Engineer: What is the target, and where does the binder sit?

Analyst: It is a GST N-terminal domain-containing protein from Burkholderia sp. lig30, possibly just one domain of it. The site spans a helical stretch, nearby strands and their loops.

Engineer: The target sequence is: MLIKALRVGLGQLILLSDAVSRPRPQRRGAQGQANVEKEAARLSLYQFHSCPFCVKTRRALHRLNVPMTLHDAKNDPIARDRLLAGGGKIKVPCLHIQEEGQSRWLYESNAIIAYLEQRFAGIA

The starting binder, a nanobody numbered sequentially along its chain, is: QVQLQESGGGLVQAGGSLRLSCAASGSIPSIHDMTWYRQAPGKQREWVATMDFRGRTSYASSVEGRFTLSRDNAKNTVYLQMNSLKPEDTAVYYCNLYSRGNNYWGQGTQVTVSS

Folding the sequences together gives this model.
């Protein structure tokens, strides 16, 4: 009980720290932002809301100004089933990438952030 | 191939109710999940509730007990009954259809809950 309460409390502190310190989002022209939104529709992020690595990934999405569908793999058993079946393990964050009839399940926050930066940072 | 149309949004006072509808049309996969998401200004789109192809439902903790999913298979429509609405429920609500890695989205319907 005390250890669980400490984990919940640390998660809340991480969320609060994120809320007050978010990086400035990248600004694009209207067409550029529309292109980002179109490409982002093929992506979704399986995540836990208070997980530090998930917070890191969401901070990168905010900075890149990428609208991302977030799946709650902690509380939504249907999302958790999809993550296990598609990615092979219940580990977050995980980016699901759907392209040309193929699915890719990318683990590791640093790899996910690198992918997102490569795909979206150069769109004006 | 799949088009989704949300409806039923509007302005309501805190404590009130709304029922959202998501009608699917086009080439609808026989095995699909229907999900409601919502997005408040300046935030990422967050999960609200899911109904899988078998009819199993799940809800975000912030809405559990207040929101209820139902489905009319003859109309290819999923409903979200939203009761005991709070100002923090204010958002654009989006319907999603998921099948075998593919996501289809509606254009969204605005829900505004005044205090």
């Amino acid at each position: 009980m005390l250890i669980k309460a400490l984990r919940v409390g640390l998660g809340q502190l991480i969320l609060l720290s994120d809320a007050v310190s978010r990086p400035r989002p990248q600004r694009r022209g209207a067409q550029g932002q529309a292109n980002v939104e179109k490409e982002a529709a093929r992506l979704s992020l399986y995540q836990f809301h208070s997980c530090p690595f998930c917070v890191k990934t969401r901070r990168a999405l905010h900075r890149l100004n990428v609208p991302m569908t977030l799946h709650d793999a902690k509380n939504d058993p249907i999302a958790r089933d999809r993550l296990l079946a598609g990615g092979g393990k219940i580990k977050v964050p995980c980016l699901h990438i759907q392209e040309e009839g193929q699915s890719r399940w990318l683990y590791e926050s640093n790899a996910i952030i690198a992918y997102l930066e490569q795909r979206f940072a150069g769109i004006a | 191939q799949v088009q989704l149309q949300e409806s039923g949004g509007g302005l309501v006072q805190a404590g009130g109710s709304l029922r959202l509808s998501c009608a699917a049309s086009g080439s609808i996969p026989s095995i699909h999940d229907m999900t409601w998401y919502r997005q408040a200004p300046g935030k990422q789109r967050e999960w609200v509730a899911t109904m899988d192809f078998r009819g199993r439902t799940s809800y975000a903790s912030s809405v559990e007990g207040r929101f209820t999913l139902s489905r009319d298979n003859a109309k290819n429509t999923v409903y979200l009954q939203m009761n005991s609405l709070k100002p923090e429920d204010t958002a654009v609500y989006y319907c999603n259809l998921y099948s075998r890695g593919n996501n289809y989205w509606g254009q969204g319907t605005q829900v505004t809950v005044s205090s």

How do they meet?

Analyst: All structures and outcomes here are computed predictions, not measurements. The binder's CDR1 and CDR2 loops face the target's Asp76 to Arg82 stretch, with CDR3 also reaching Arg82. Its framework contributes too, with Tyr37 against target Thr69 and His71, and Trp47 against Asp72 and Asp76.

Engineer: Take D33E, S58D and Y98W. Binder Asp33 forms a salt bridge with target Arg82, Ser58 hydrogen-bonds to Asp76 and touches Pro77, and Tyr98 rests against Arg82. What happens?

Analyst: The variant is predicted to bind far more weakly, with no reliable pose. An aspartate at 58 may repel target Asp76, but the other replacements could matter as much.

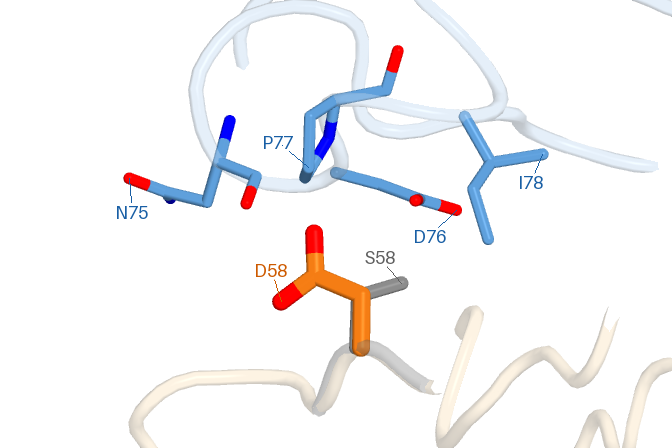
S58D overlaid on the earlier pose near target Asp76 and Pro77, with the old side chain gray, the new one orange and target residues blue. In every panel, a dashed line is a polar contact in that particular model; a bond that most other predictions lack is treated as absent in the text.

Engineer: What about R56Y with G101Y? Binder Arg56 pairs with target Asp81, while Gly101 grazes His96, Gln98 and Ser103.

Analyst: These are predicted to be very harmful, leaving the placement uncertain. Tyrosine cannot supply the charge that suits Asp81, and a ring at 101 might crowd the target's strands.

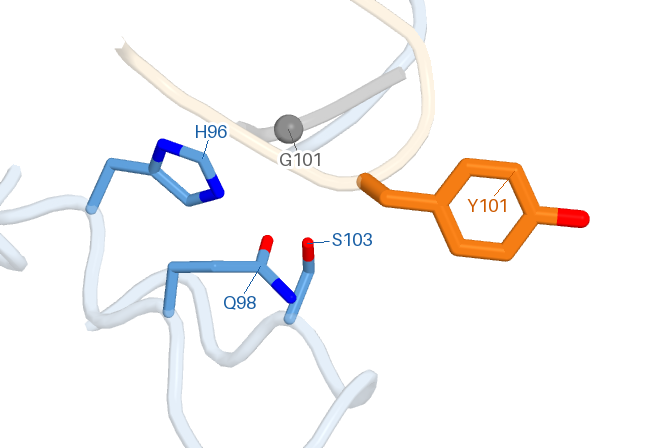
G101Y overlaid on the earlier pose beside target His96, Gln98 and Ser103.

Engineer: And F53Y with N96Y? Neither binder residue, in CDR2 and CDR3 respectively, has a steady target contact.

Analyst: The pair is predicted to be beneficial and gives a new incumbent, meaning the best design so far. Tyr53 makes no steady contact, but Tyr96 lies against target His71 and hydrogen-bonds to Arg82. Binder Tyr98 also gains contact with target Trp105. A long ring with a polar tip plausibly spans a gap asparagine cannot, though Tyr53 may contribute indirectly.

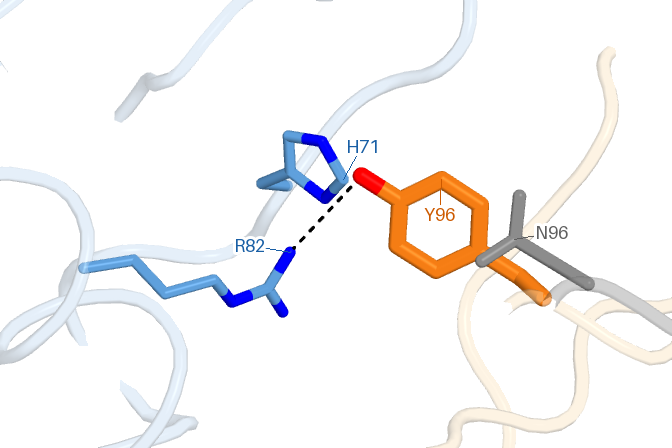
N96Y with target His71 and Arg82.

Engineer: On that incumbent, consider D33Y and N103T. Binder Asp33 now touches target Ile78 as well as Arg82, and Asn103 hydrogen-bonds to His96 and Gln98.

Analyst: Much weaker binding is predicted, and no dependable pose emerges. Tyrosine gives up the negative charge facing Arg82, and threonine may be too short to make asparagine's bonds.

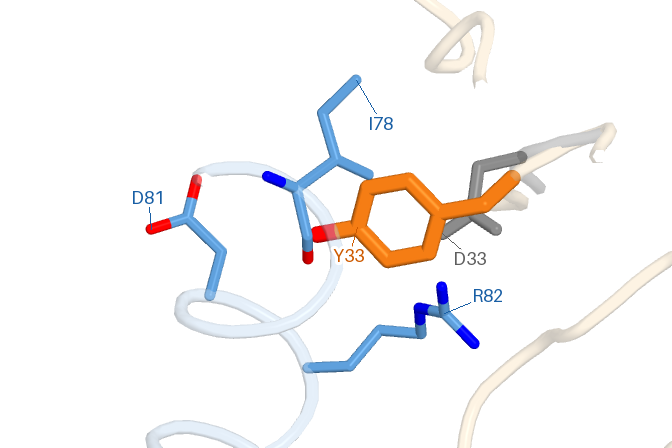
D33Y overlaid on the earlier pose near target Ile78, Asp81 and Arg82.

Engineer: How about D33N and S58K, where the binder meets target Arg82 and Asp76 respectively?

Analyst: They are predicted to be strongly deleterious, with no settled pose. Asparagine keeps aspartate's size but lacks its charge. Lysine could complement Asp76, yet may be too long for a spot serine already reaches.

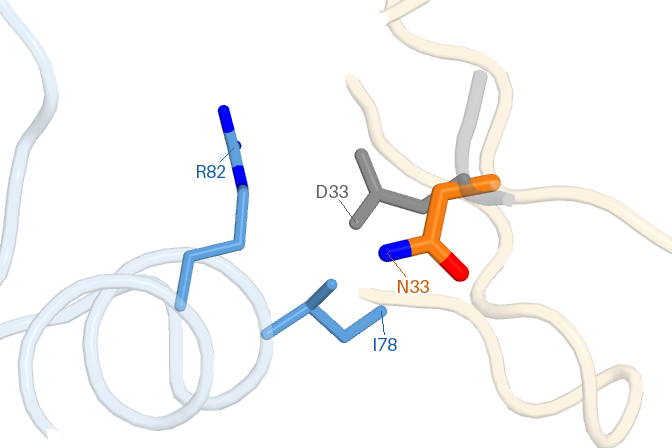
D33N overlaid on the earlier pose beside target Ile78 and Arg82.

Engineer: Suppose S58T comes with Y96N. Binder Ser58 contacts target Asp76 and Pro77, and Tyr96 contacts His71 and Arg82.

Analyst: This variant is predicted to bind more weakly. Thr58 keeps serine's contacts, whereas Asn96 holds none steadily, and binder Tyr98 loses target Trp105. That points toward the missing ring at 96, although threonine could carry its own cost.

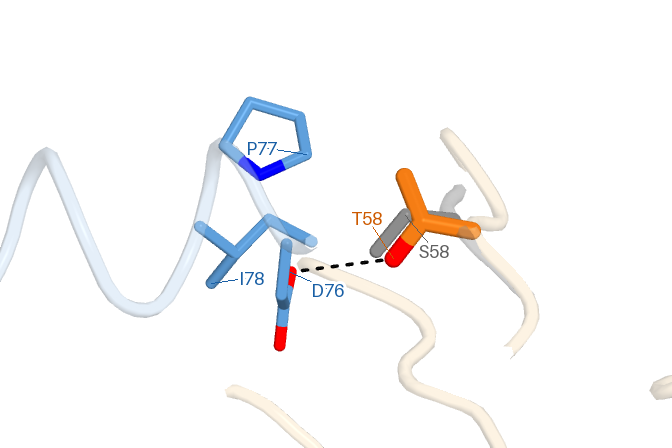
S58T with target Asp76, Pro77 and Ile78.

Engineer: What of D33E and Y96K? Both original binder residues engage target Arg82, with Asp33 also on Ile78 and Tyr96 on His71.

Analyst: The combination is predicted to be severely harmful, and its pose is unreliable. Lysine would bring positive charge near Arg82. Glutamate preserves the negative charge, but its extra length may misplace it.

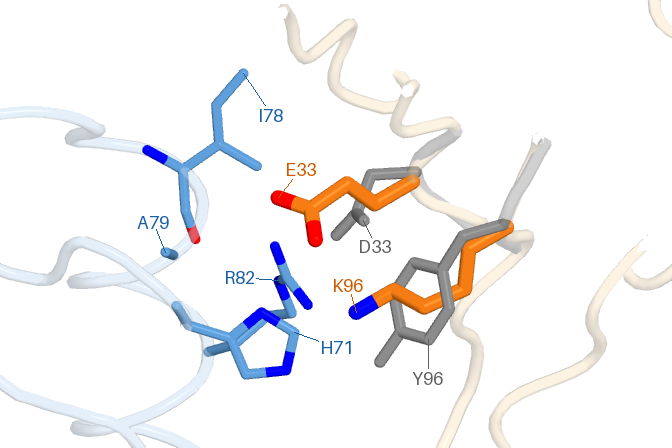
D33E and Y96K overlaid on the earlier pose near target His71, Ile78 and Arg82.

Engineer: And D33N with S58R, again at the binder's salt bridge to target Arg82 and hydrogen bond to Asp76?

Analyst: Predicted binding is far weaker, without a trustworthy pose. Any attraction between arginine and Asp76 apparently cannot offset the lost salt bridge, the added bulk, or both.

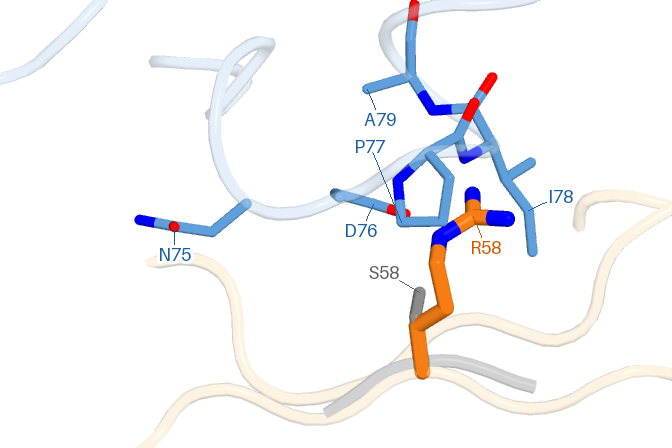
S58R overlaid on the earlier pose near target Asn75, Asp76 and Pro77.

Engineer: In CDR3, take G101S and N102G. The backbone of binder Gly101 hydrogen-bonds to target His96, and Asn102 bonds to Gln98.

Analyst: This variant is predicted to bind more tightly and becomes the incumbent. Ser101 has no steady contact and Gly102 only brushes Gln98, so their own contacts do not explain it. Moving the flexible glycine may let the loop settle differently. Binder Tyr96 gains target Thr69, Tyr98 gains His96, and Tyr37 trades its His71 bond for one to the Leu70 backbone.

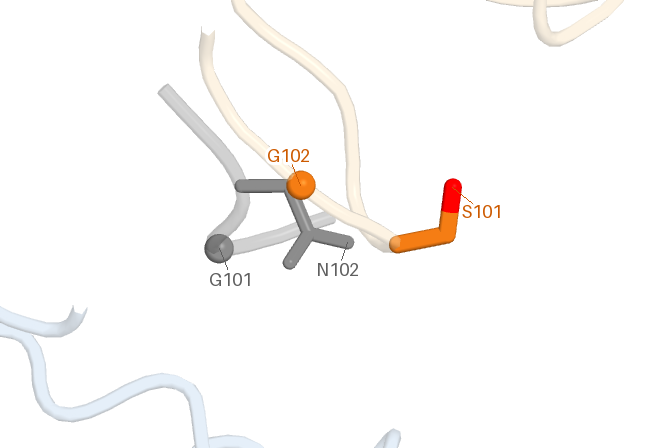
G101S and N102G, with the old binder overlaid on the new pose and no target residue close enough to draw.

Engineer: From there, what do Y96N and Y98F do? Binder Tyr96 lies against target Thr69 and His71, and Tyr98 against Arg82 and His96.

Analyst: They are predicted to be highly deleterious. Phe98 retains both contacts, but Asn96 again has no steady partner, and binder Tyr37 loses its Leu70 bond. Lost packing at 96 is a likely factor, and the missing hydroxyl at 98 may be another.

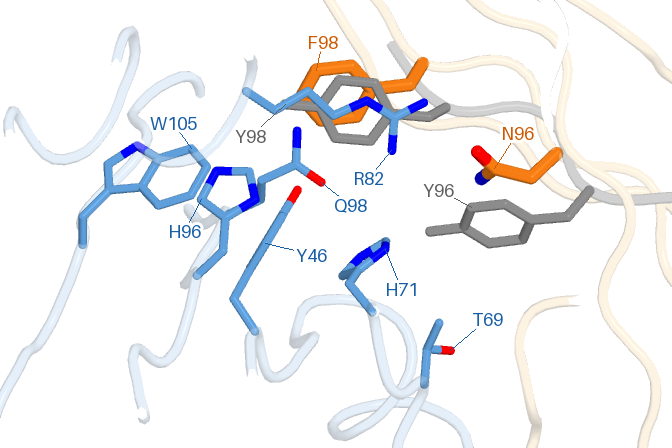
Y98F and Y96N with target Thr69, His71, Arg82 and His96.

Engineer: Consider D52S, S58T and Y98F. Binder Asp52 touches target Ile78, Ser58 meets Asp76 and Pro77, and Tyr98 meets Arg82 and His96.

Analyst: The variant is predicted to bind much more weakly. All those contacts survive, and Thr58 adds Ile78, so contacts offer no explanation. Even conservative replacements can be costly together.

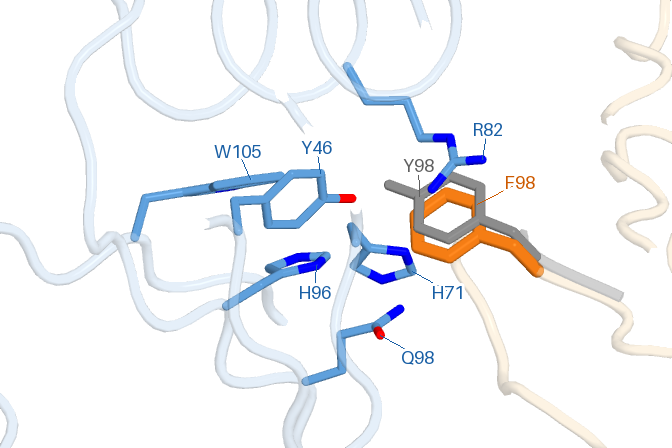
Y98F with target Tyr46, Arg82 and His96.

Engineer: What about D33N, S58T and G102N? Binder Asp33 pairs with target Arg82, Ser58 bonds to Asp76, and Gly102 skims Gln98.

Analyst: These are predicted to be very harmful, with no convincing pose. Threonine has kept the Asp76 bond elsewhere, so suspicion falls more on neutralizing position 33, and perhaps on stiffening CDR3.

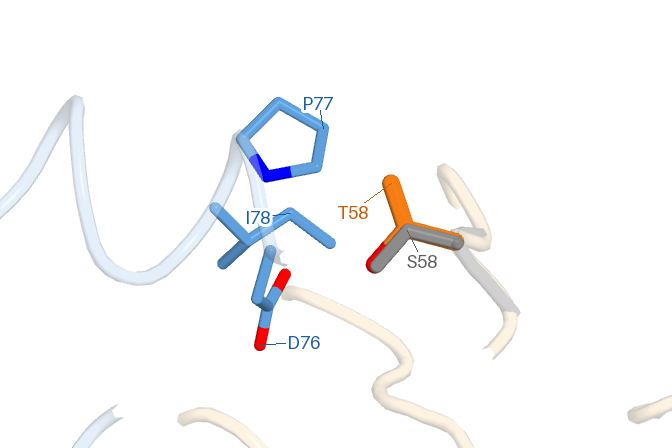
S58T overlaid on the earlier pose beside target Asp76, Pro77 and Ile78.

Engineer: And D52G, Y96W and N103D? Binder Asp52 rests on target Ile78, Tyr96 on Thr69 and His71, and Asn103 bonds to Gln98.

Analyst: Weaker binding is predicted. Trp96 reaches His71 and Arg82, but Gly52 and Asp103 hardly touch their former partners. The binder shifts and loses its salt bridges to target Arg82 and Asp81. The larger ring may displace it, or the other replacements may loosen its hold.

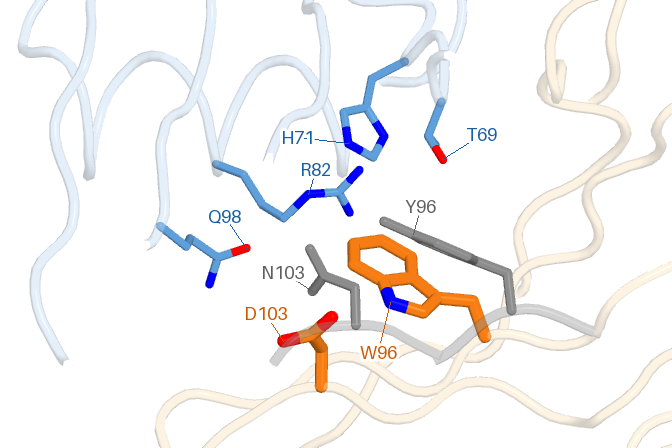
Y96W and N103D with target Thr69, His71, Arg82 and Gln98.

Engineer: How does Y96V fare with Y98F? These binder tyrosines cover target Thr69 and His71, and Arg82 and His96, respectively.

Analyst: The pair is predicted to be strongly deleterious, and the pose becomes uncertain. Valine is probably too short to replace the ring, and both hydroxyls are gone.

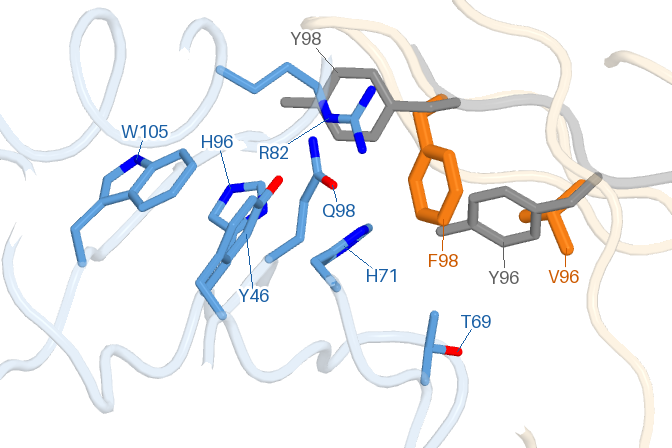
Y98F and Y96V with target Thr69, His71, Arg82 and His96.

Engineer: And Y96H with Y98S, replacing the same tyrosines over the same four target residues?

Analyst: This variant is predicted to bind far more weakly. The pose moves, binder His96 keeps only target Thr69, and Ser98 has no steady contact. A hydroxyl without the ring beneath it seems unable to reach the surface.

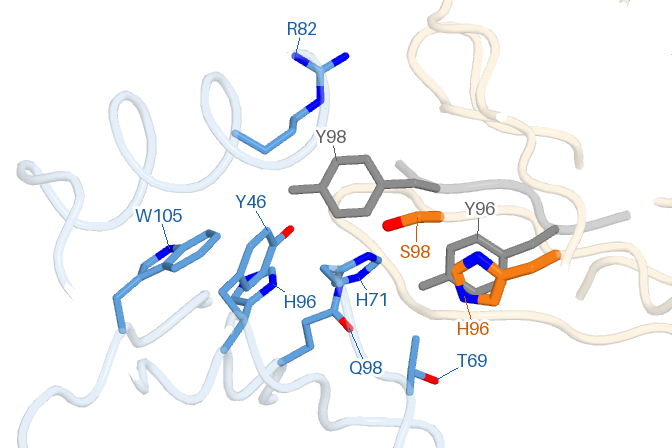
Y98S and Y96H with target Thr69, His71, Arg82 and His96.

Engineer: Take T35I, T57V and G102D. Binder Thr35 in CDR1 grazes target Arg82, Thr57 in CDR2 grazes Ile78, and Gly102 grazes Gln98.

Analyst: The set is predicted to be helpful and is carried forward as the incumbent. All three contacts stay marginal, with Ile35 also brushing His71. However, binder Tyr98 now packs against and hydrogen-bonds to target Tyr46, and Asp33 adds packing on Arg82, while Tyr96 loses His71. The benefit may come from repositioning neighbors, and no single replacement can be credited.

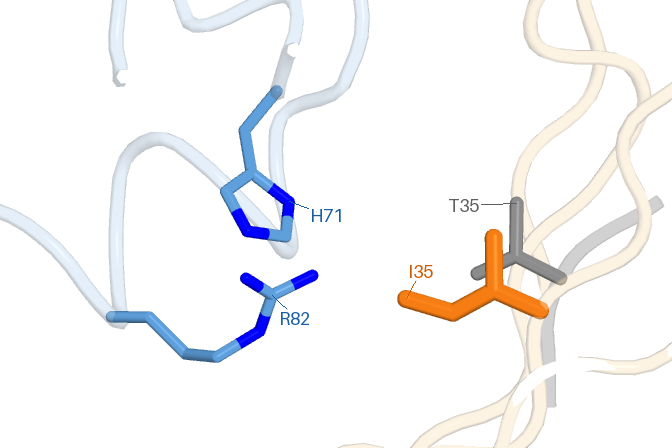
T35I with target His71 and Arg82.

Engineer: What about R56L and Y98S? Binder Arg56 touches target Ile78 and pairs with Asp81. Tyr98 sits among Tyr46, His71, Arg82 and His96, hydrogen-bonding to Tyr46 and His96.

Analyst: They are predicted to be severely harmful, with no credible pose. Leucine might suit Ile78 but cannot form a salt bridge, and serine would probably leave the ring's space empty.

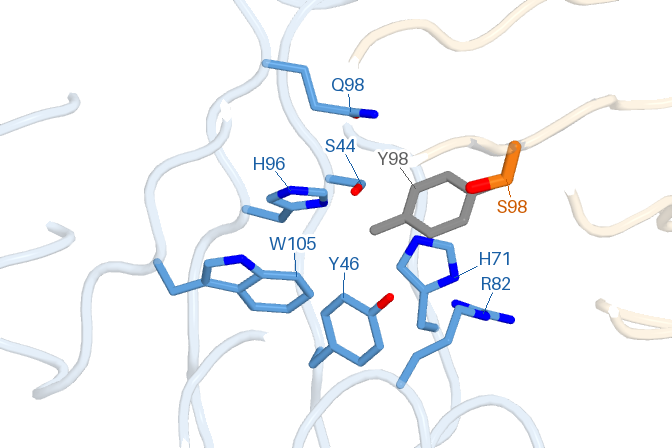
Y98S overlaid on the earlier pose among target Tyr46, His71, Arg82 and His96.

Engineer: Which design comes out best overall?

Analyst: The one carrying T35I, F53Y, T57V, N96Y, G101S and N102D relative to the start. It is predicted to bind far more tightly than the starting nanobody, with a confidently modelled interface. Its sequence is: QVQLQESGGGLVQAGGSLRLSCAASGSIPSIHDMIWYRQAPGKQREWVATMDYRGRVSYASSVEGRFTLSRDNAKNTVYLQMNSLKPEDTAVYYCYLYSRSDNYWGQGTQVTVSS

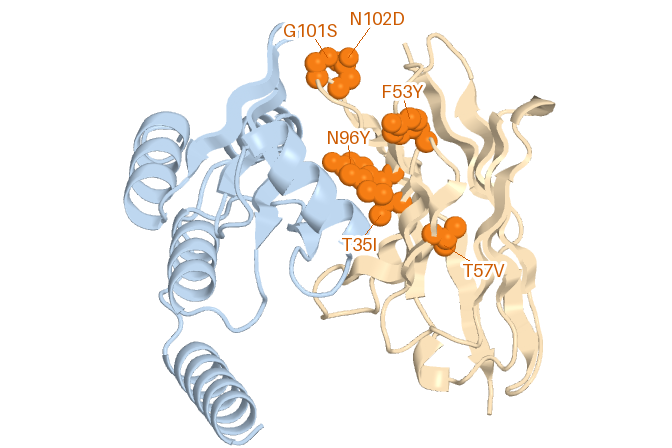
The final complex, with the target pale blue, the binder pale orange and side chains that differ from the start as orange spheres.

Engineer: What does this target want from a binder?

Analyst: The predictions favor opposite charges along its helix: binder Asp33 facing target Arg82, and Arg56 facing Asp81. Beside them, they favor small hydroxyl side chains, with binder Ser58 and Thr50 bonding to target Asp76 and joining Asp52 around Ile78.

Over the strands, they favor two binder tyrosines, Tyr96 on target Thr69 and Tyr98 among Tyr46, His71, Arg82 and His96. Binder Asn103 and the backbone of Ser99 and Arg100 add hydrogen bonds around target Gln98, while framework Tyr37, Trp47 and Trp105 support the interface.

They argue against neutralizing or lengthening binder Asp33, removing Arg56's charge, putting charged residues at 58, or replacing either tyrosine, even with another aromatic. Every variant combines replacements, so these preferences remain inferences. The modelled gains come from changing lightly engaged positions while keeping the salt bridges and Tyr98.